# Exploring an antibody interface with an autophagy-related protein

The surface this antibody Fv covers, on an autophagy-related protein from fabid plants, spans a strand and a neighbouring helix, where exposed aromatic and aliphatic side chains lie between lysines. All structures and binding outcomes here are computed rather than measured.

Target: MPERRQAEAARIREKYPDRIPVIVERAEKTDVPEIDKKKYLVPADLTVGQFVYVVRKRIKLSPEKAIFIFVKNILPPTAAMMSAIYEENKDEDGFLYMTYSGENTFGMMI

Starting design: VH: QVQLKESGPGLVQPSQTLSLTCTVSGFSLTSYDVNWVRQATGRGLEWMGGVEFDGDTNYNSALKSRLTITRDTSKSQVFLKMHSLQSEDTATYYCARSDGFGFIGPGGMVAWGQGTTVTVSS VL: DIQMTQSPASLSASLGETVTIECRASEDIIIFLAWYQQKPGKSPQLLIYNAKTLETGVPSRFSGSGSGTQYSLKINSLQSEDVASYFCQHYSDPLSTFGGGTKLELK

In silico complex, binder last:
């Protein structure tokens, strides 16, 4: 529910101003495992690369397999701060939406 | 106010099953994780297991074979059941709320119950 | 499971001294480490989470540092109310563990 998420994000930002509300979803056409938890409260000074490691652990991805995390279908730099990504890309509901895939492109377009 | 309170028997015989209840108030079990932690007298803290906001359970590998954690969200209760008790299971048992592991909340266990002491003796 | 090795097991210090407690993880836990204070007969209380962030109401003489596998809790200008046991804990995956604890006493 968009209204429920908007209220939830507002409470999080008020109570935890140093945290970023993030929703992580799997891309439709990928072979990596589904994530068991979609909602994250991420420290603002964490890098994108560090957050990628969290997602790897949640889906129990084998060390030899690649994972890519996208924001609005664009692959952000791994050294970027999550706070910067959030301010530039947060949704109207106050959450940052990210999508992960085993491929560095969103599926195959024919 | 966020509160957690443990309840159950104070004395249990060896080989019997321990049943504890954590009754919570001031928050919804569907929004937060609840953990069980025990501490033998004069010893350290041992994380036993927990139930996540969505109902998934996780267990300390050493206890997994005899430990079950369940909940009733409508009654705001979390339950611990542990089989085959021995004297080494004598401890104070706590339940504690966390916002999840990793990035789901502020991290760690912010709110703790007062604990309930369980003695395992014949 | 990730093992947390805490040192020292016990520590004696005088009022006003600075003390440091160490915690090492057997695997990279990034920053997902908490510190707890437990006074005799009481439940543990969260001091620090995410390695360095002070929980609300915790005095600024407490500080945390570290990343990866090595973490420290520092208490500046030790006070009498700081006499307690201290525990580290990781939460970098669903299976959490605590360090063995450090008992802090006044000389």
């Amino acid at each position: 529910m968009p209204e429920r998420r908007q209220a939830e994000a507002a409470r999080i930002r008020e109570k935890y101003p140093d945290r970023i509300p993030v929703i992580v979803e799997r891309a439709e056409k990928t072979d990596v495992p589904e994530i068991d938890k979609k909602k994250y409260l991420v420290p603002a000074d964490l890098t994108v690369g560090q957050f990628v490691y969290v997602v790897r652990k949640r889906i129990k991805l084998s060390p030899e397999k690649a994972i890519f995390i996208f924001v609005k279908n664009i692959l952000p730099p791994t050294a970027a701060m999550m706070s910067a990504i959030y301010e530039e890309n947060k949704d109207e509901d106050g959450f940052l939406y990210m999508t992960y895939s085993g491929e560095n492109t969103f599926g195959m377009m024919i | 106010q966020v509160q957690l309170k443990e309840s159950g028997p104070g004395l249990v015989q060896p080989s019997q099953t321990l049943s504890l209840t954590c009754t919570v108030s001031g928050f919804s079990l569907t929004s937060y994780d609840v953990n069980w932690v025990r501490q033998a007298t004069g010893r350290g803290l041992e994380w036993m297991g927990g139930v996540e906001f969505d109902g998934d359970t996780n267990y300390n590998s050493a206890l997994k074979s005899r430990l079950t954690i369940t909940r009733d969200t409508s009654k705001s209760q979390v339950f611990l059941k542990m089989h085959s008790l021995q004297s080494e299971d004598t401890a104070t048992y706590y339940c504690a709320r966390s916002d999840g592991f990793g990035f789901i909340g502020p991290g760690g266990m912010v709110a703790w119950g007062q604990g309930t002491t369980v003695t395992v003796s014949s | 499971d990730i093992q947390m090795t805490q040192s020292p097991a016990s520590l004696s210090a005088s009022l006003g001294e600075t003390v440091t407690i160490e915690c090492r993880a057997s695997e990279d836990i990034i920053i997902f480490l908490a510190w707890y204070q437990q006074k005799p007969g009481k439940s543990p209380q969260l001091l620090i989470y995410n390695a360095k962030t002070l929980e609300t109401g915790v005095p600024s003489r407490f500080s945390g540092s570290g990343s990866g596998t090595q973490y420290s809790l520092k208490i500046n200008s030790l006070q009498s109310e700081d006499v307690a046991s201290y525990f580290c804990q990781h939460y970098s995956d669903p299976l959490s563990t605590f360090g063995g604890g450090t008992k802090l006493e006044l000389k």

Binder residues carry H: for the heavy chain or L: for the light chain, while target residues have no prefix. Numbering is sequential along each chain.

## 1. H:E52I + L:I30V

Does H:E52I + L:I30V compromise predicted binding relative to the starting design? No, it roughly matches it, and the start remains the current lead.

In CDR-H2, H:Ile52 replaces a salt bridge to Lys37 with packing against the same lysine. In CDR-L1, the smaller L:Val30 still rests on Gln50 and Tyr53. Keeping these partners may explain the tie.

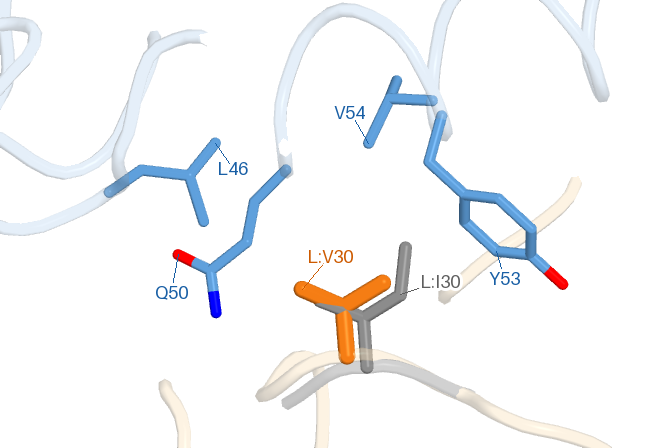
L:I30V is shown with the old side chain gray, the new one orange, and target residues Leu46, Gln50, Tyr53 and Val54 blue. Only one of the repeated predictions is pictured each time, with dashes for its possible hydrogen bonds; the discussion ignores those that don't recur across predictions.

## 2. H:F101Y + L:K52Q

Following H:F101Y + L:K52Q, how does the binder compare with the current lead? It is predicted to bind worse and is dropped.

H:Phe101 in CDR-H3 has no stable target partner, and L:Lys52 in CDR-L2 only grazes Asp45. The variant cannot be placed reliably, so contacts leave the decline unexplained.

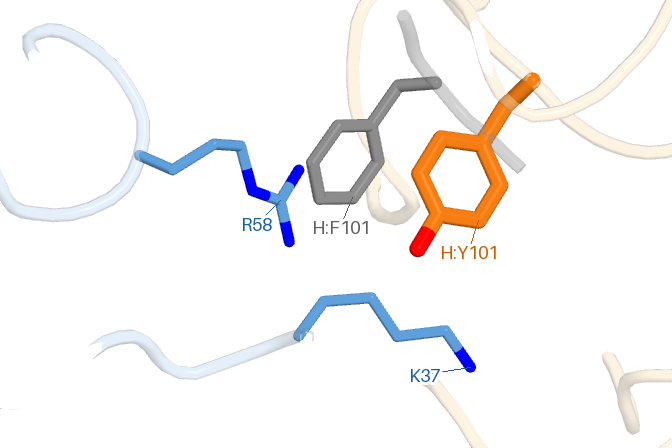
H:F101Y appears with target Lys37 and Arg58.

## 3. L:K52F + L:T53I

Is it true that L:K52F + L:T53I would leave binding unaffected? No, predicted binding drops, and the lead stands.

L:Lys52 brushes Asp45, while L:Thr53 makes no lasting contact. Hydrophobic replacements may suit this acidic neighbourhood poorly, though the variant's position is too uncertain to tell.

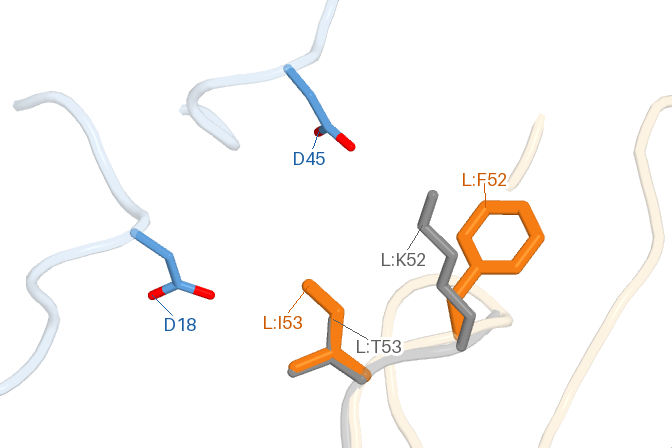
L:K52F + L:T53I is overlaid on the earlier pose, beside target Asp18 and Asp45.

## 4. H:F101E

Is the H:F101E variant worse at binding than the current lead? No, it is predicted to be far better and becomes the lead.

Where phenylalanine has no steady partner, H:Glu101 forms salt bridges with Arg11 and Lys15 and lies against Ile12. The binder shifts, and H:Phe103 gains packing with Glu8, Ile12 and Pro21. The carboxylate probably anchors the loop to this helix's basic face.

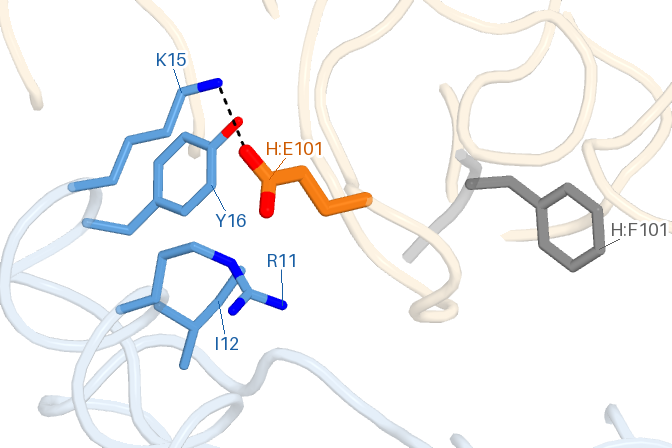
H:F101E is shown with target Arg11, Ile12, Lys15 and Tyr16.

## 5. H:D99I + H:E101F + L:I31F + L:Y49K

Can you tell whether H:D99I + H:E101F + L:I31F + L:Y49K damages the interface? Yes, modelled binding suffers greatly, so the lead stays.

The changes remove H:Glu101's salt bridges and the side chains that hydrogen-bond to Tyr16 (H:Asp99) and Asp18 (framework residue L:Tyr49). They also enlarge L:Ile31, which sits against Pro43 and Leu46. No dependable pose emerges, and no single change can be blamed.

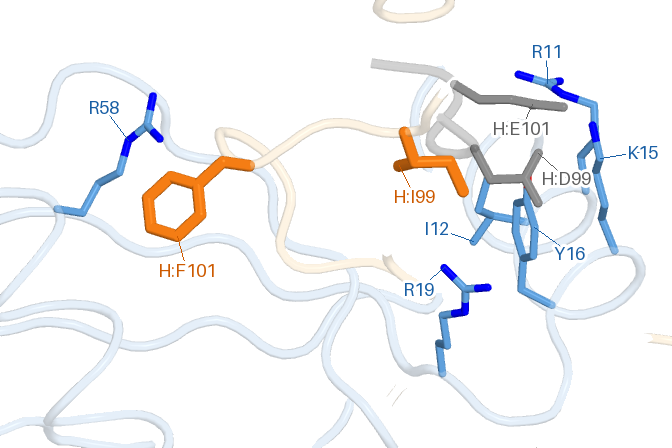
H:D99I + H:E101F is overlaid on the earlier pose, near target Arg11, Lys15, Tyr16 and Arg19.

## 6. H:E101G + L:I31R

Does H:E101G + L:I31R compromise predicted binding relative to the current lead? Yes, severely, and it is set aside.

H:Gly101 loses the hold on Arg11, Ile12 and Lys15. L:Arg31 trades packing on Pro43 and Leu46 for a salt bridge to Asp45, while L:Lys52 loses its own bridge there and L:Tyr49 releases Asp18. A new pairing of L:Glu27 with Lys57 apparently cannot compensate.

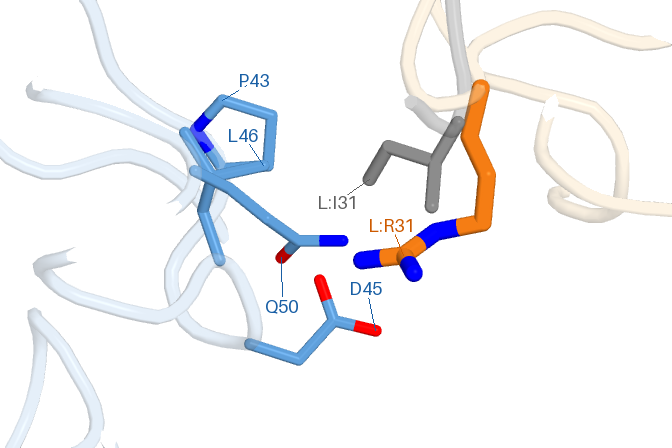
L:I31R appears with target Pro43, Asp45, Leu46 and Gln50.

## 7. H:D56E + H:E101N

Following H:D56E + H:E101N, how does the binder compare with the current lead? It is predicted to bind far worse and is discarded.

H:Asp56 pairs with Lys37 near Asp36, and glutamate preserves its charge. Neutral H:Asn101, however, cannot form salt bridges to Arg11 and Lys15. That seems the likelier cause, although the variant has no trustworthy pose.

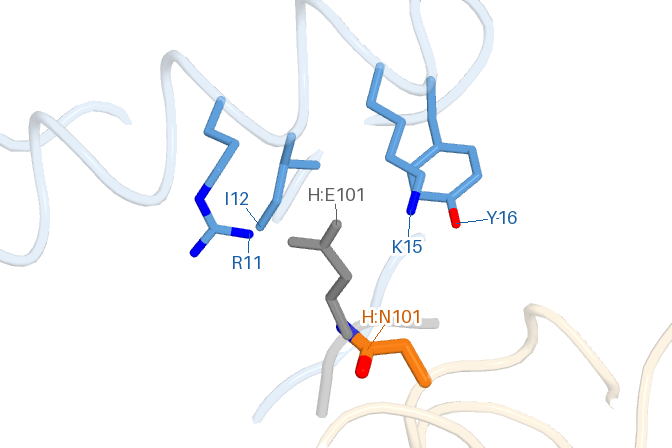
H:E101N is drawn with target Arg11, Ile12, Lys15 and Tyr16.

## 8. H:I104Q + L:S92F

Is it true that H:I104Q + L:S92F would leave binding unaffected? No, predicted binding rises, and both changes carry forward.

H:Gln104 keeps the backbone hydrogen bonds to Lys39 and Leu41 and the packing on Lys37 and Tyr40, but hydrogen-bonds to Arg58 where isoleucine simply leans on it. In CDR-L3, L:Phe92 exchanges serine's hydrogen bond to Lys57 for packing against Tyr53 and Lys57. Either the amide or the ring could supply the gain.

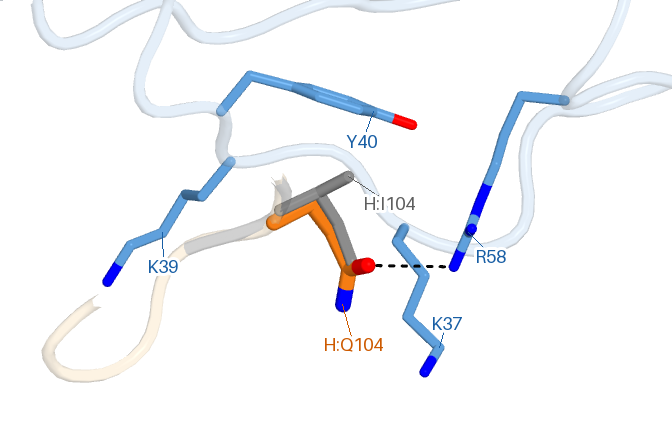
H:I104Q is shown with target Lys37, Lys39, Tyr40 and Arg58.

## 9. H:D99P + L:I30N

Is the H:D99P + L:I30N variant worse at binding than the current lead? Yes, it is predicted to be far worse and is dropped.

H:Pro99 loses aspartate's contact with Tyr16 and may constrain the loop. Polar L:Asn30 retains Gln50 and Tyr53 but leaves hydrophobic Leu46. Those costs seem to outweigh new contacts from L:Phe32 to Leu46 and H:Glu52 to Arg58.

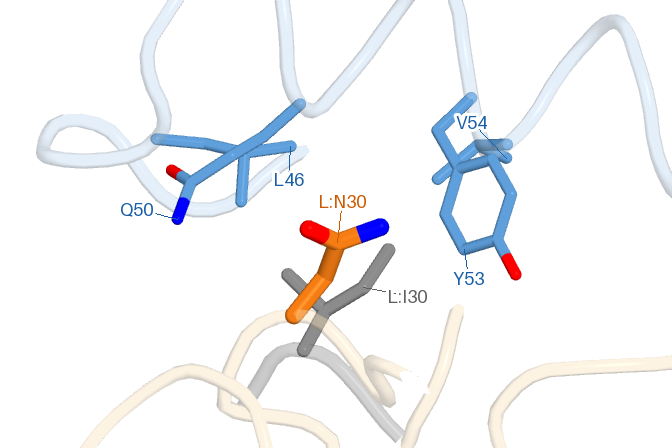
L:I30N appears with target Leu46, Gln50, Tyr53 and Val54.

## 10. H:Q104P + L:F92D

Can you tell whether H:Q104P + L:F92D damages the interface? Yes, computed binding falls sharply, and the lead stands.

Lacking a backbone NH, H:Pro104 is ill suited to strand pairing. It loses the bonds to Lys39, Leu41 and Arg58, touching only Lys37. L:Asp92 gives up Tyr53 and gains a salt bridge to Lys57, while H:Glu52 gains one to Arg58. Added charge pairs apparently cannot replace the lost fit.

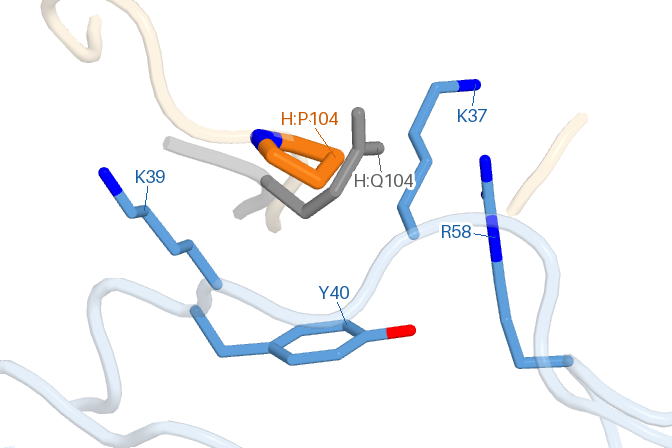
H:Q104P is drawn with target Lys37, Lys39, Tyr40 and Arg58.

## 11. H:F103L

Does H:F103L compromise predicted binding relative to the current lead? Yes, greatly, so phenylalanine stays.

H:Phe103 nestles among Glu8, Ile12, Pro21, Lys39, Tyr40, Leu41 and Phe95. Leucine instead lies along Tyr40, Leu41, Val42 and Pro43. In this background, the smaller side chain seems unable to keep the loop seated in the pocket.

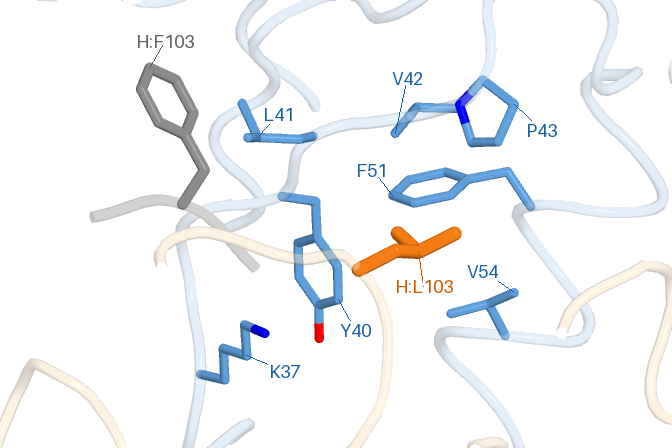
H:F103L is shown with target Tyr40, Leu41, Val42 and Pro43.

## 12. H:S31D + H:Q104M + H:G105L + L:I31K

Following H:S31D + H:Q104M + H:G105L + L:I31K, how does the binder compare with the current lead? It is predicted to bind comparably and is not adopted.

H:Met104 preserves the backbone pairing but packs against Arg58 without the hydrogen bond. H:Leu105 reaches Tyr40, Leu41, Val42 and Val54, where glycine offers little. L:Lys31 swaps hydrophobic packing for bonds to Asp45, and H:Asp31 in CDR-H1, like serine, has no steady partner. Gains and losses may cancel.

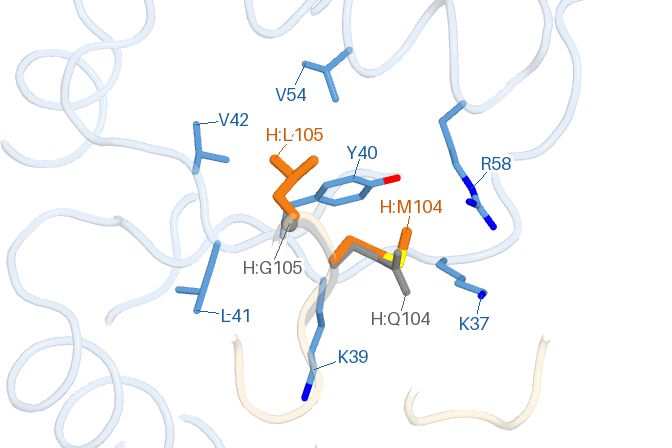
H:Q104M + H:G105L appears with target Lys39, Tyr40, Leu41, Val54 and Arg58.

## 13. H:G105L + L:I30V + L:K52H + L:D93E

Is it true that H:G105L + L:I30V + L:K52H + L:D93E would leave binding unaffected? No, predicted binding rises, making this the current lead.

H:Leu105 adds packing on Tyr40, and L:Val30 keeps isoleucine's partners. L:His52 loses the Asp45 salt bridge, while L:Glu93, like aspartate, only skims Lys57. New backbone hydrogen bonds link H:Pro106 to Arg19 and L:Asp28 to Tyr53. The loops may settle more snugly, but no change can be credited alone.

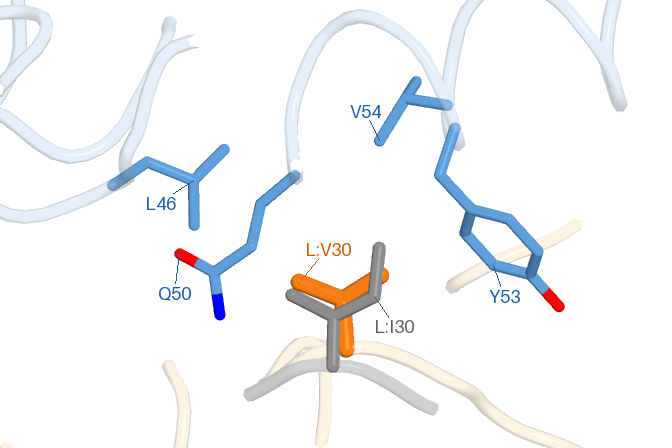
L:I30V is drawn with target Leu46, Gln50, Tyr53 and Val54.

## 14. H:F103L

Is the H:F103L variant of this new lead worse at binding? No, they are predicted to be comparable, and phenylalanine is retained.

This time leucine stays in the pocket, touching Ile12, Pro21, Lys39, Tyr40 and Leu41, though missing Glu8 and Phe95. Elsewhere, some contacts with Arg19 and Arg58 give way to others with Val54 and Asp45. The contrast with variant 11 suggests that the surrounding residues decide whether leucine suffices.

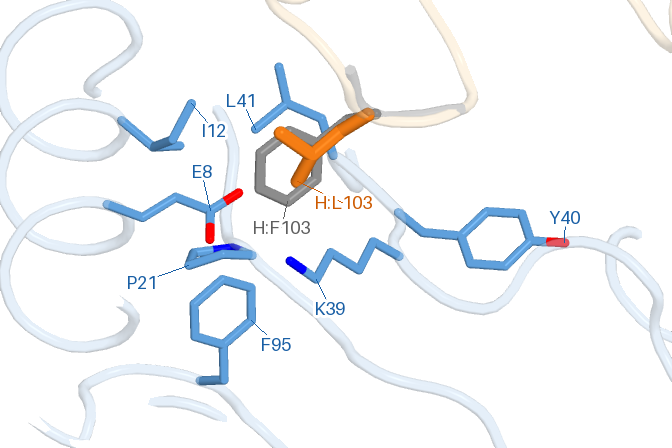
H:F103L appears with target Glu8, Ile12, Pro21, Leu41 and Phe95.

## 15. L:Y49R

Can you tell whether L:Y49R damages the interface? Binding is expected to hold, and the lead is unchanged.

The framework tyrosine rests on Arg19, whereas arginine brings a like charge close to it. L:His52 gains a hydrogen bond to Asp45, which may help offset any repulsion.

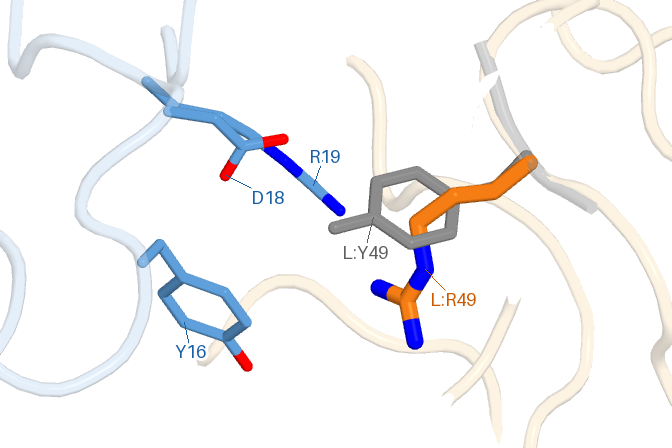
L:Y49R is shown with target Tyr16, Asp18 and Arg19.

## 16. H:D54Y + L:T53N

Does H:D54Y + L:T53N compromise predicted binding relative to the current lead? No, it roughly matches the lead without replacing it.

H:Tyr54 turns a salt bridge with Lys37 into packing, and L:Asn53 turns a glancing contact with Asp18 into a hydrogen bond. H:Leu105 reaches Val54 and L:His52 bonds to Asp45, but H:Pro106 releases Arg19. These exchanges seem to balance.

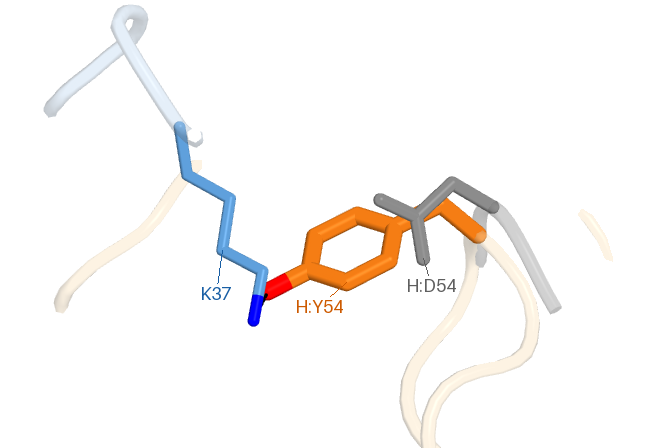
H:D54Y is drawn beside target Lys37.

## What this target wants from a binder

Variant 13 is the best overall, with a confidently modelled interface and far better predicted binding than the start. It carries H:F101E + H:I104Q + H:G105L + L:I30V + L:K52H + L:S92F + L:D93E.

Final design: VH: QVQLKESGPGLVQPSQTLSLTCTVSGFSLTSYDVNWVRQATGRGLEWMGGVEFDGDTNYNSALKSRLTITRDTSKSQVFLKMHSLQSEDTATYYCARSDGEGFQLPGGMVAWGQGTTVTVSS VL: DIQMTQSPASLSASLGETVTIECRASEDIVIFLAWYQQKPGKSPQLLIYNAHTLETGVPSRFSGSGSGTQYSLKINSLQSEDVASYFCQHYFEPLSTFGGGTKLELK

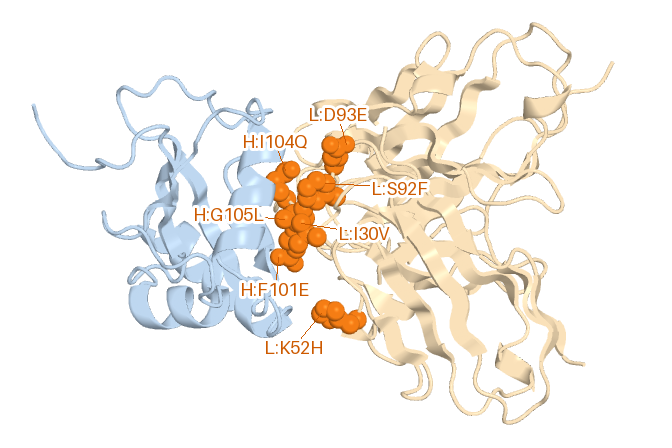
The final complex shows the target pale blue, the binder pale orange, and side chains that differ from the start as orange spheres.

The predictions favor an interface centred on CDR-H3. The clearest preference is for H:Glu101 facing Arg11 and Lys15. H:Phe103 fills the pocket around Ile12, Pro21 and Leu41 more dependably than leucine. H:Gln104 pairs its backbone with Lys39 and Leu41, as isoleucine and methionine also can, while H:Asp99 engages Tyr16 and H:Leu105 covers Tyr40.

On the light chain, the favored design sets hydrophobic L:Val30, L:Ile31, L:Phe32 and L:Phe92 across Pro43, Leu46, Tyr53 and Val54. The CDR-H2 acids near Lys37 appear more negotiable, as does L:Tyr49.

The predictions argue against removing H:Glu101's charge, putting proline in place of H:Asp99 or H:Gln104, and counting on new salt bridges to repay lost packing, although these warnings draw on variants with several changes.